Engineer: The target is an FHA domain-containing protein from a Vulcanimicrobiota bacterium, possibly just one domain of it, and the binder is a nanobody.

Target sequence: MTFAASMRIGSLEVLTAMAVFASMGLRMRTPPRLPSGPVRVQLEVQHQSRSRELAGVLPFVIGRSADTDLLILDPEVSRRHAILEAENGAVFLTDLQSRNGTYLNGRRIRESIEVRPGDHVDVGTARILFQGSGPWT

Starting nanobody: EVQLVESGGGLVQAGESLRLSCAASGSTSSIYIWGWYRQPPGKQREGVAAIKRTGTTHYAESVKGRFAISKANAKNTVYLQMNSLRPEDTAVYYCKVTVFIDDYWGQGTQVTVSS

A model of the two together, with the target as the first chain:
């Protein structure tokens, strides 16, 4: 539970800067640099003692509403709870002002933060294991 | 398991339009994303357009503004409207769907654009 935190000290500084840019609104999405296309992610979702792998394409909204990319039927999940987005070739997790918060590796996030393979995201009583990302093609 | 059938390809002149269709059958209730891909002669297959269950669309830069993807949920069919066609749009066009982690591909339909 401890070495992941120490490996993130430099990443936390970078993610804090990226989160400040992301919190400046939609204008902070990456300017066009190189065409990259949409980003595909692979997840394992664990909820109510069930587990299922799935693919998604960013931006990827997590919530209790049927119009989200990942629907979690859980009263502790907000209708639009959290979002995964691509930024400069990396995947970022942002809480969408959810009632109960979004947790990355057990810590509540307060700004946009990078997610890496092996990280887990907790939303309500669900756990989402981030397995990786790649190009849409 | 999902089966896909593309249709609507053919030979057209530059500047004309075509509409491709992709009909899905089988276990279609869990399809998350529909996509169109193309393989130009002698080149690698490339993504063209995609639409998510949520309605969000994505396009390759080379077709943006000319092509439009849409779906008819009641028919389990996705369409690619291709306007202002160019010779470089010549390719075999493939439909793909993703259900969870599984990708299912159609057999492809030829689109040839002559100058």
């Amino acid at each position: 539970m401890t070495f992941a935190a120490s490996m993130r000290i430099g990443s936390l500084e970078v993610l804090t800067a990226m989160a400040v840019f992301a919190s400046m609104g939609l204008r902070m999405r990456t300017p066009p640099r190189l065409p990259s296309g949409p980003v595909r992610v692979q997840l394992e979702v664990q909820h109510q003692s069930r587990s299922r792998e799935l693919a998604g394409v960013l931006p990827f909204v997590i919530g209790r509403s049927a119009d989200t990319d990942l629907l979690i039927l859980d009263p502790e999940v907000s209708r639009r709870h959290a979002i995964l987005e691509a930024e400069n070739g990396a995947v970022f997790l942002t809480d969408l002002q959810s009632r109960n918060g979004t947790y990355l590796n057990g810590r509540r996030i307060r700004e946009s933060i990078e997610v890496r393979p092996g990280d887990h995201v907790d939303v309500g009583t669900a756990r989402i294991l981030f397995q990786g990302s790649g190009p849409w093609t | 398991e999902v089966q896909l059938v593309e249709s609507g390809g053919g030979l057209v002149q530059a500047g004309e339009s075509l509409r491709l269709s992709c009909a899905a059958s089988g276990s279609t209730s869990s399809i998350y994303i529909w996509g169109w891909y193309r393989q130009p002669p002698g080149k690698q297959r490339e993504g063209v357009a995609a639409i998510k269950r949520t309605g969000t669309t994505h396009y390759a830069e080379s077709v943006k503004g000319r092509f439009a993807i849409s779906k008819a949920n009641a028919k389990n069919t996705v369409y690619l409207q291709m306007n202002s066609l160019r010779p470089e749009d010549t390719a075999v066009y493939y439909c793909k769907v993703t259900v969870f982690i599984d990708d299912y591909w159609g057999q492809g339909t030829q689109v040839t654009v002559s100058s």

Where is the site?

Analyst: It spans target strand residues including Arg40 and Arg52 to Val57, plus loops bearing Pro38, Asp69 and Trp136. Numbering runs sequentially along each chain, without an antibody scheme. The complexes are computed models, and every outcome is a prediction rather than a measurement.

Engineer: Each mutation goes into the template, the best nanobody so far. In CDR2, Lys52 forms a salt bridge with target Asp69 and hydrogen bonds to the backbone of Val57 and Pro59. What does K52R do?

Analyst: Predicted affinity decreases sharply, and the mutant has no reliable placement. Arginine keeps the charge, but its broader tip may not fit where lysine's amine does.

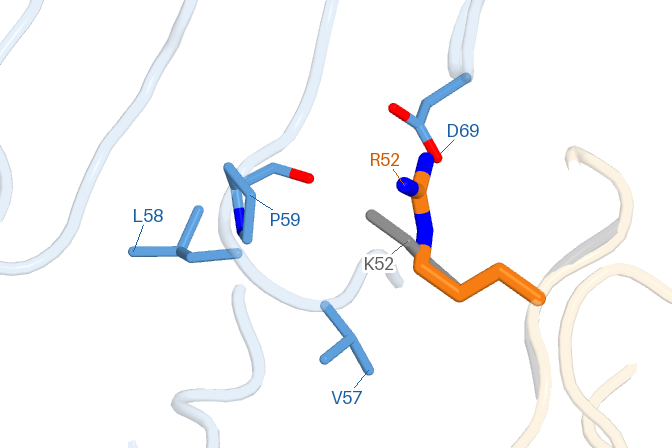
K52R overlaid on the template's pose near target Val57, Pro59 and Asp69, with the old side chain gray, the new one orange and target residues blue. Throughout, dashed lines are the polar contacts of just the one model drawn; the discussion ignores those that don't recur across predictions.

Engineer: Ala50, also in CDR2, rests against target Trp136. What about A50D?

Analyst: This is expected to be a much weaker binder, with no dependable pose. Burying a carboxylate beside the tryptophan ring is probably costly.

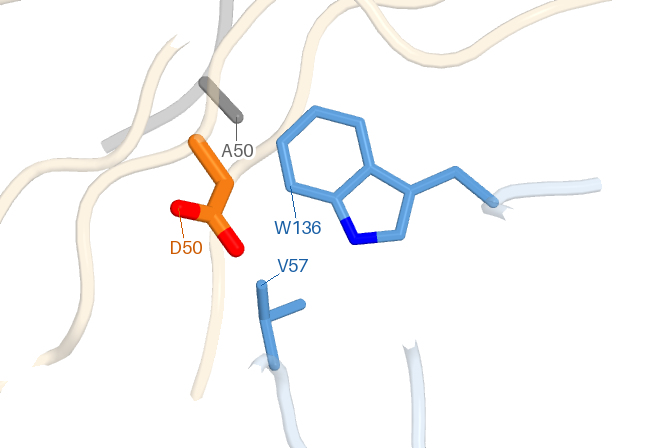
A50D beside target Val57 and Trp136.

Engineer: In CDR3, Phe100 lies against target Arg52 and Leu54, and its backbone hydrogen bonds to that of Ala55. And F100R?

Analyst: It is predicted to impair binding severely, leaving the complex uncertain. The mutation removes an aromatic ring and could bring like charges together at target Arg52.

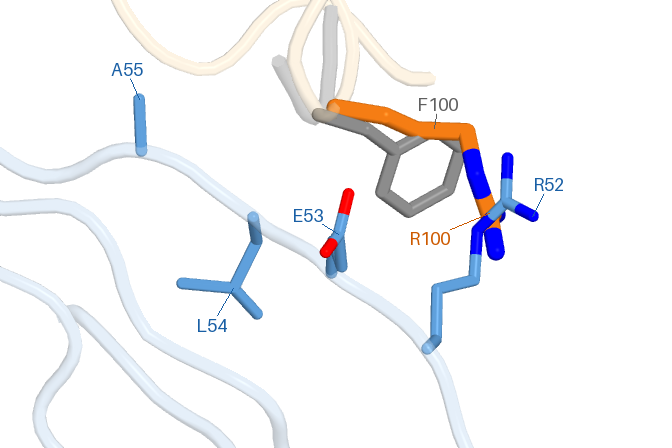
F100R overlaid on the template's pose near target Arg52, Leu54 and Ala55.

Engineer: Back at Ala50, against target Trp136, how does A50L fare?

Analyst: Predicted affinity increases. Leucine touches target Val57 as well as Trp136, and binder Ile101 gains contact with target Ala55. The larger side chain likely fills hydrophobic space that alanine leaves empty. A50L joins the template.

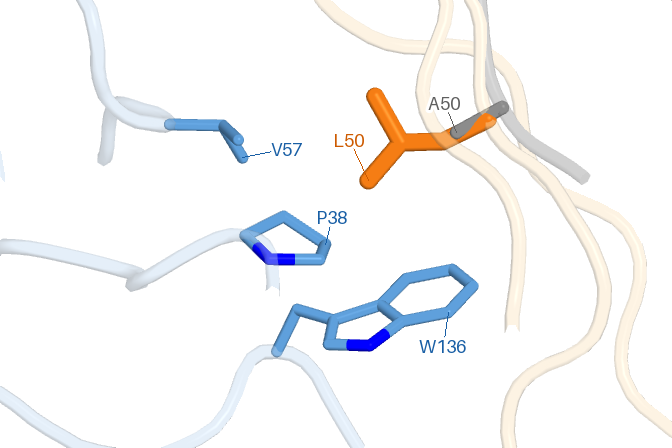
A50L among target Pro38, Val57 and Trp136.

Engineer: Thr54 in CDR2 contacts target Thr68 and Asp69. What happens with T54K?

Analyst: The mutant is expected to be a far weaker binder. Yet lysine keeps those contacts, forms a salt bridge with Asp69 and hydrogen bonds to the backbone of target Asp67. The contacts don't explain the loss.

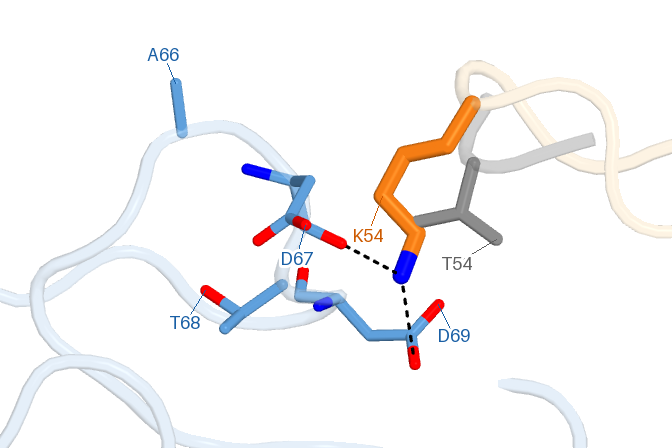
T54K alongside target Asp67, Thr68 and Asp69.

Engineer: Phe100 now touches target Arg52 and keeps its backbone bond to Ala55. What about F100P?

Analyst: Predicted affinity decreases steeply, and no convincing pose emerges. Proline lacks both an aromatic ring and a backbone amide hydrogen, so it may disrupt pairing with the target strand as well as side-chain contact.

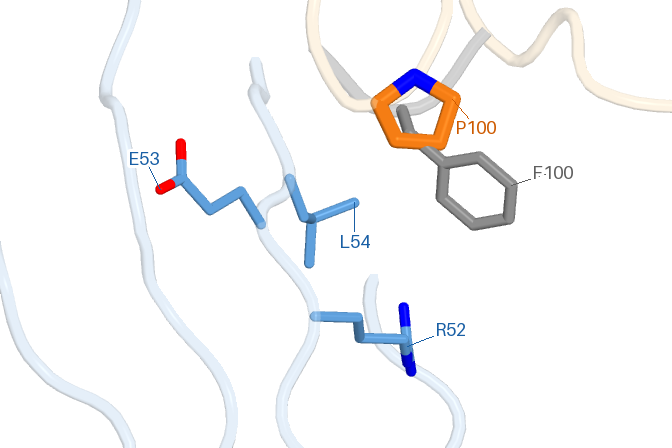
F100P near target Arg52, Glu53 and Leu54.

Engineer: His58 in CDR2 sits against target Pro38. What does H58F do?

Analyst: It is predicted to improve binding. Phenylalanine touches both Pro38 and Val57, a nonpolar pair that probably suits it better than histidine. The pose shifts too: binder Ile33 reaches target Trp136, Lys96 bonds to the target's Thr137 backbone, and Leu50 leaves Val57. Framework Tyr37 trades its packing and backbone bond with Trp136 for a side-chain hydrogen bond. H58F is carried forward.

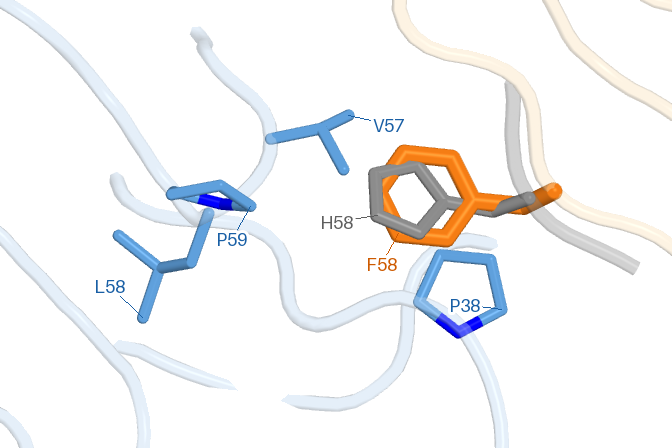
H58F beside target Pro38 and Val57.

Engineer: Lys52 retains its polar links to target Val57, Pro59 and Asp69, and also leans on Val57. How about K52L?

Analyst: Expect a much weaker binder. Leucine keeps only the nonpolar contact with Val57, and the pose moves, bringing binder Ile101 against target Gln42. Together with the arginine result, this suggests that both lysine's charge and its shape matter.

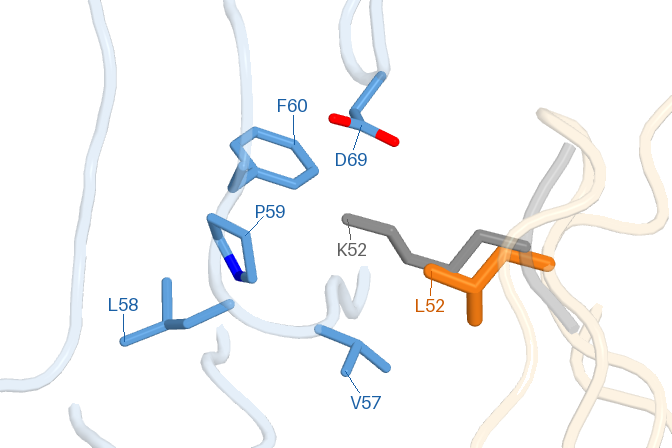
K52L near target Val57, Pro59 and Asp69.

Engineer: In CDR1, Ile33 touches target Gly56, Val57 and Trp136. What follows from I33V?

Analyst: The mutant is expected to be a stronger binder. Valine keeps only the Trp136 contact, but neighboring Tyr32 gains packing against target Phe60 and Asp69. Removing a methyl group may let the loop settle more favorably. The template takes on I33V.

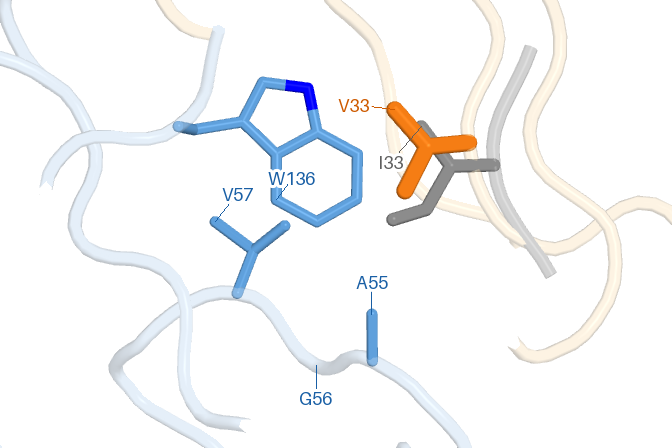
I33V near target Gly56, Val57 and Trp136.

Engineer: That Tyr32 contacts target Gly56, Phe60 and Asp69, with hydrogen bonds to Asp69 and the Val57 backbone. And Y32F?

Analyst: Predicted affinity decreases. In a shifted pose, the ring lies against target Leu54 instead, and binder Arg53 loses its bond to the target's Thr68 backbone. The hydroxyl probably holds the ring in place through its hydrogen bonds.

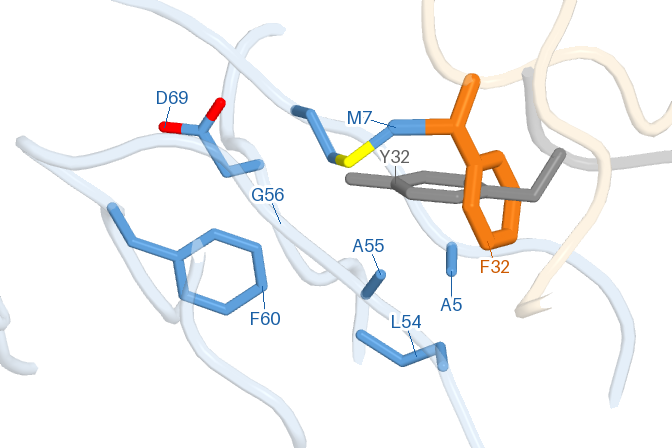
Y32F with target Leu54, Gly56, Phe60 and Asp69.

Engineer: Tyr59 in CDR2 only grazes target Thr2 and Phe3. What about Y59M?

Analyst: Predicted affinity is essentially unchanged. Methionine just brushes Phe3, so this peripheral position seems to contribute little. The template keeps tyrosine.

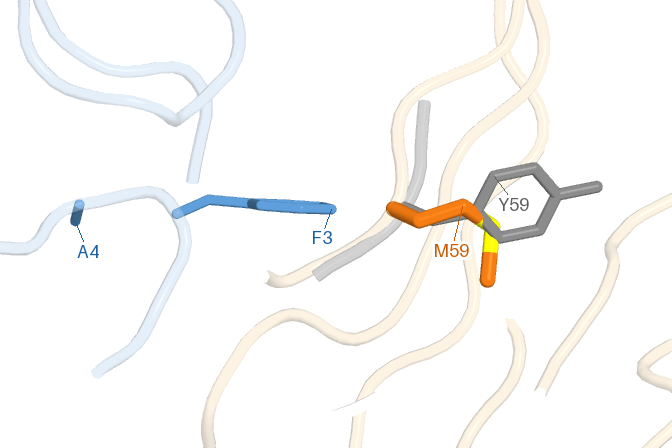
Y59M near target Phe3 and Ala4.

Engineer: Phe58 spans target Pro38 and Val57. How does F58V do?

Analyst: It is predicted to impair binding greatly. Valine touches only Pro38, and the pose changes. Binder Val33 and Leu50 move onto Val57, Val33 and Thr98 lose target Trp136, and Lys96 approaches the like charge of target Arg40. Valine is probably too small to replace the ring.

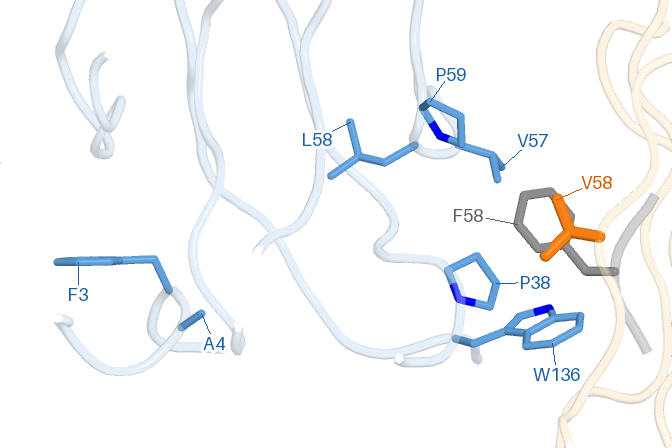
F58V with target Pro38, Val57 and Trp136.

Engineer: Thr98 in CDR3 rests on target Trp136. What does T98Q do?

Analyst: This mutant is expected to be a far weaker binder. Glutamine keeps that contact and bonds to the target's Ala55 backbone, but binder Tyr32 loses its hold on Gly56, Phe60 and the Val57 backbone. The longer side chain may displace CDR1, costing more than the new bond returns.

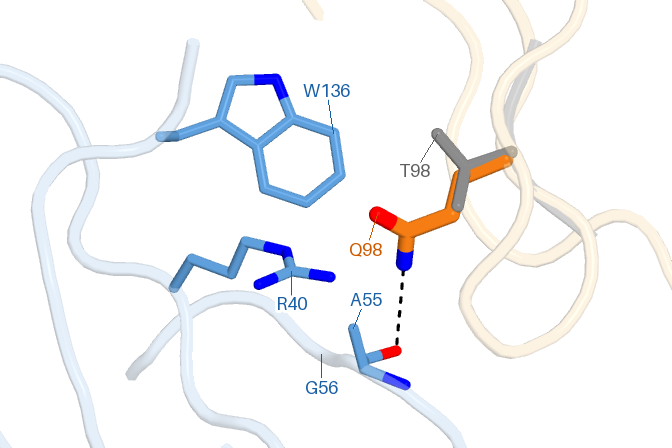
T98Q among target Ala55, Gly56 and Trp136.

Engineer: Leu50 now nestles among target Phe3, Pro38 and Trp136. What happens with the reversal, L50A?

Analyst: Predicted affinity decreases substantially. Alanine reaches only Trp136. The altered pose brings binder Ile101 to target Gln42 and gives Asp103 a salt bridge with target Arg40, but also puts Lys96 near that arginine. The new contacts apparently cannot replace leucine's hydrophobic bulk.

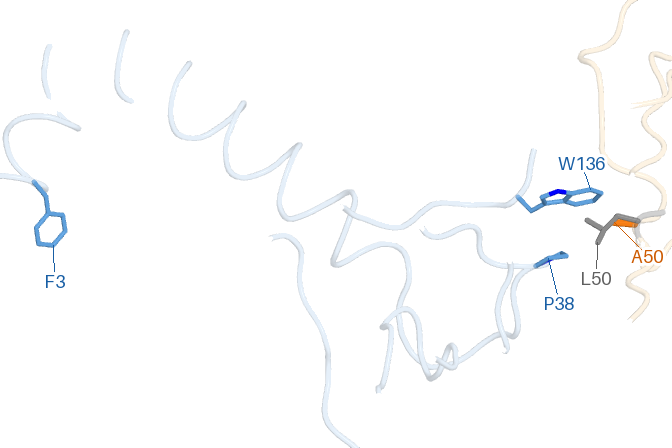
L50A beside target Phe3, Pro38 and Trp136.

Engineer: And L50S, replacing the same leucine among target Phe3, Pro38 and Trp136?

Analyst: It is predicted to impair binding badly, with no trustworthy pose. Serine is small and polar, likely a poor match for this nonpolar cluster on both grounds.

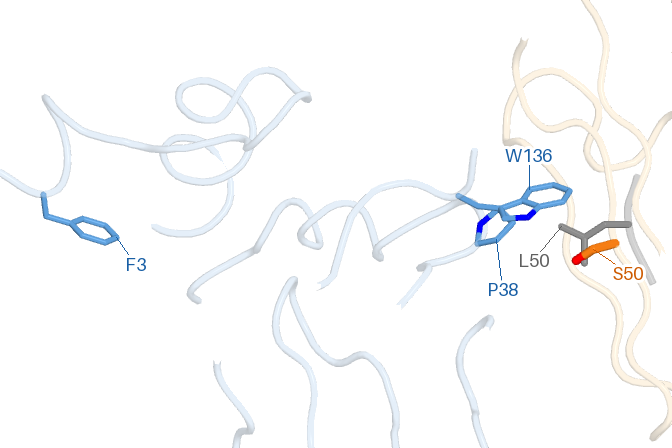
L50S near target Phe3, Pro38 and Trp136.

Engineer: Returning to Phe58, against target Pro38 and Val57, what about F58I?

Analyst: A weaker binder is expected, though the loss is smaller than with valine. Isoleucine contacts only Pro38, and binder Leu50 meets Val57 as the pose shifts. Since histidine also falls short, the position seems to favor a broad, nonpolar ring.

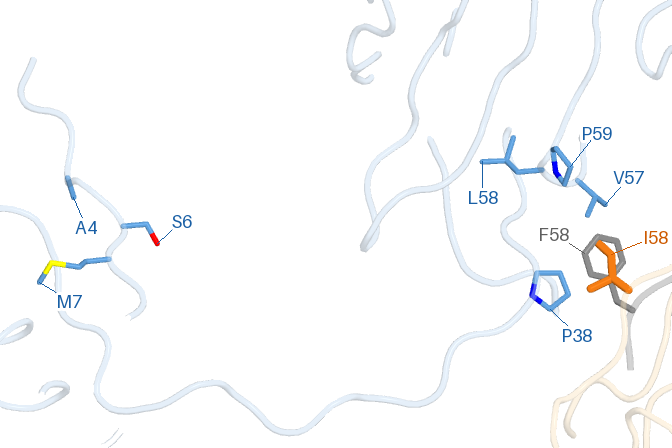
F58I near target Pro38 and Val57.

Engineer: Phe100 still lies against target Arg52, its backbone bonded to Ala55. What does F100Y do?

Analyst: Predicted affinity stays about the same. Tyrosine preserves both interactions, adds a hydrogen bond to Arg52 and touches target Leu54. The shared ring probably does the work, with no clear benefit from the additions. Phenylalanine stays in the template.

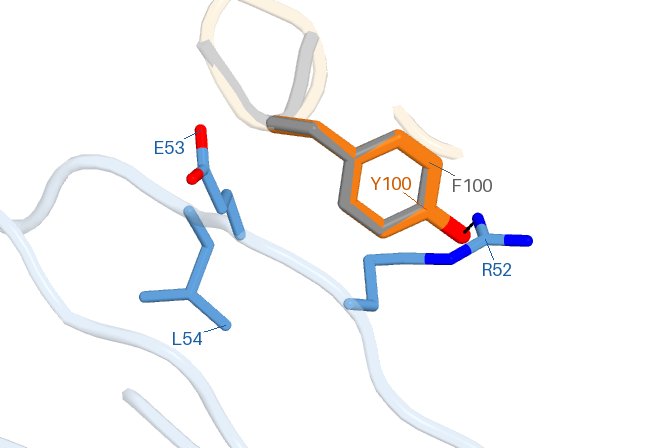
F100Y alongside target Arg52 and Leu54.

Engineer: With Phe100 making those same contacts to target Arg52 and Ala55, how does F100T fare?

Analyst: It is expected to be a much weaker binder. The backbone bond to Ala55 survives, but the Arg52 contact disappears and the pose shifts. Backbone pairing alone seems insufficient, as only the aromatic residues hold up here.

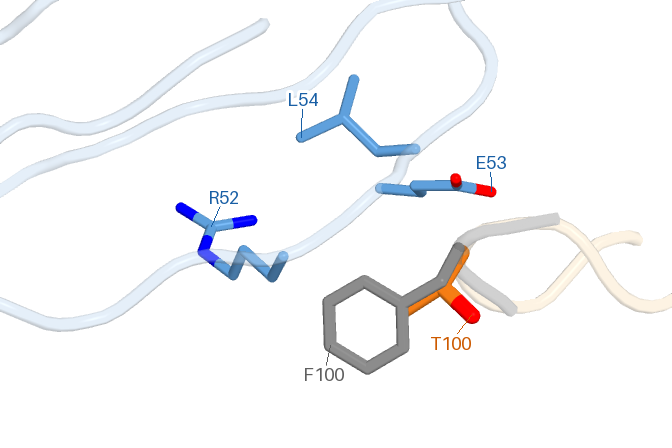
F100T near target Arg52, Glu53 and Leu54.

Engineer: Which design comes out best overall?

Analyst: The one combining I33V, A50L and H58F. It is expected to be a far stronger binder than the starting nanobody, and its interface is modeled with confidence.

Final nanobody: EVQLVESGGGLVQAGESLRLSCAASGSTSSIYVWGWYRQPPGKQREGVALIKRTGTTFYAESVKGRFAISKANAKNTVYLQMNSLRPEDTAVYYCKVTVFIDDYWGQGTQVTVSS

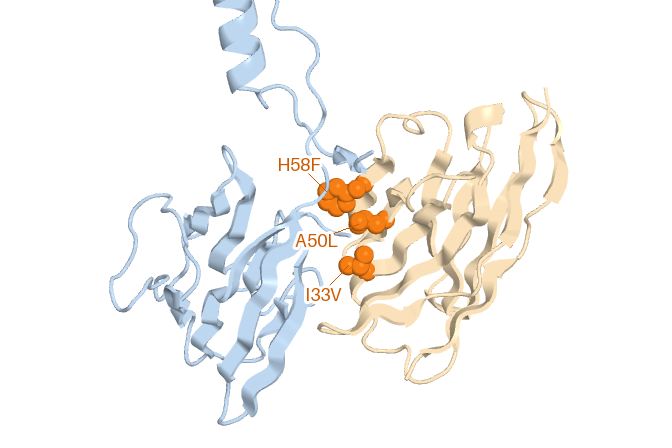
The whole final complex, with the target pale blue, the binder pale orange and the side chains that differ from the start as orange spheres.

Engineer: What does this target want from a binder?

Analyst: The predictions favor nonpolar side chains of the right size over target Phe3, Pro38, Val57 and Trp136. That means leucine at binder position 50, phenylalanine at 58, and compact residues beside Trp136, valine at 33 and threonine at 98.

Around target Asp69 and the nearby backbone, they favor precisely placed polar groups: the amine of binder Lys52 and the hydroxyl of Tyr32, accompanied by Arg53 and Thr54. Along the target strand, they favor phenylalanine or tyrosine at binder position 100, lying against Arg52 while its backbone pairs with Ala55.

They argue against small or polar residues at 50, smaller aliphatic ones at 58, nonaromatic ones at 100, and replacing Lys52, even with arginine. Longer side chains at 54 and 98 also warrant caution, since the extra polar bonds from lysine and glutamine there come with much lower predicted affinity.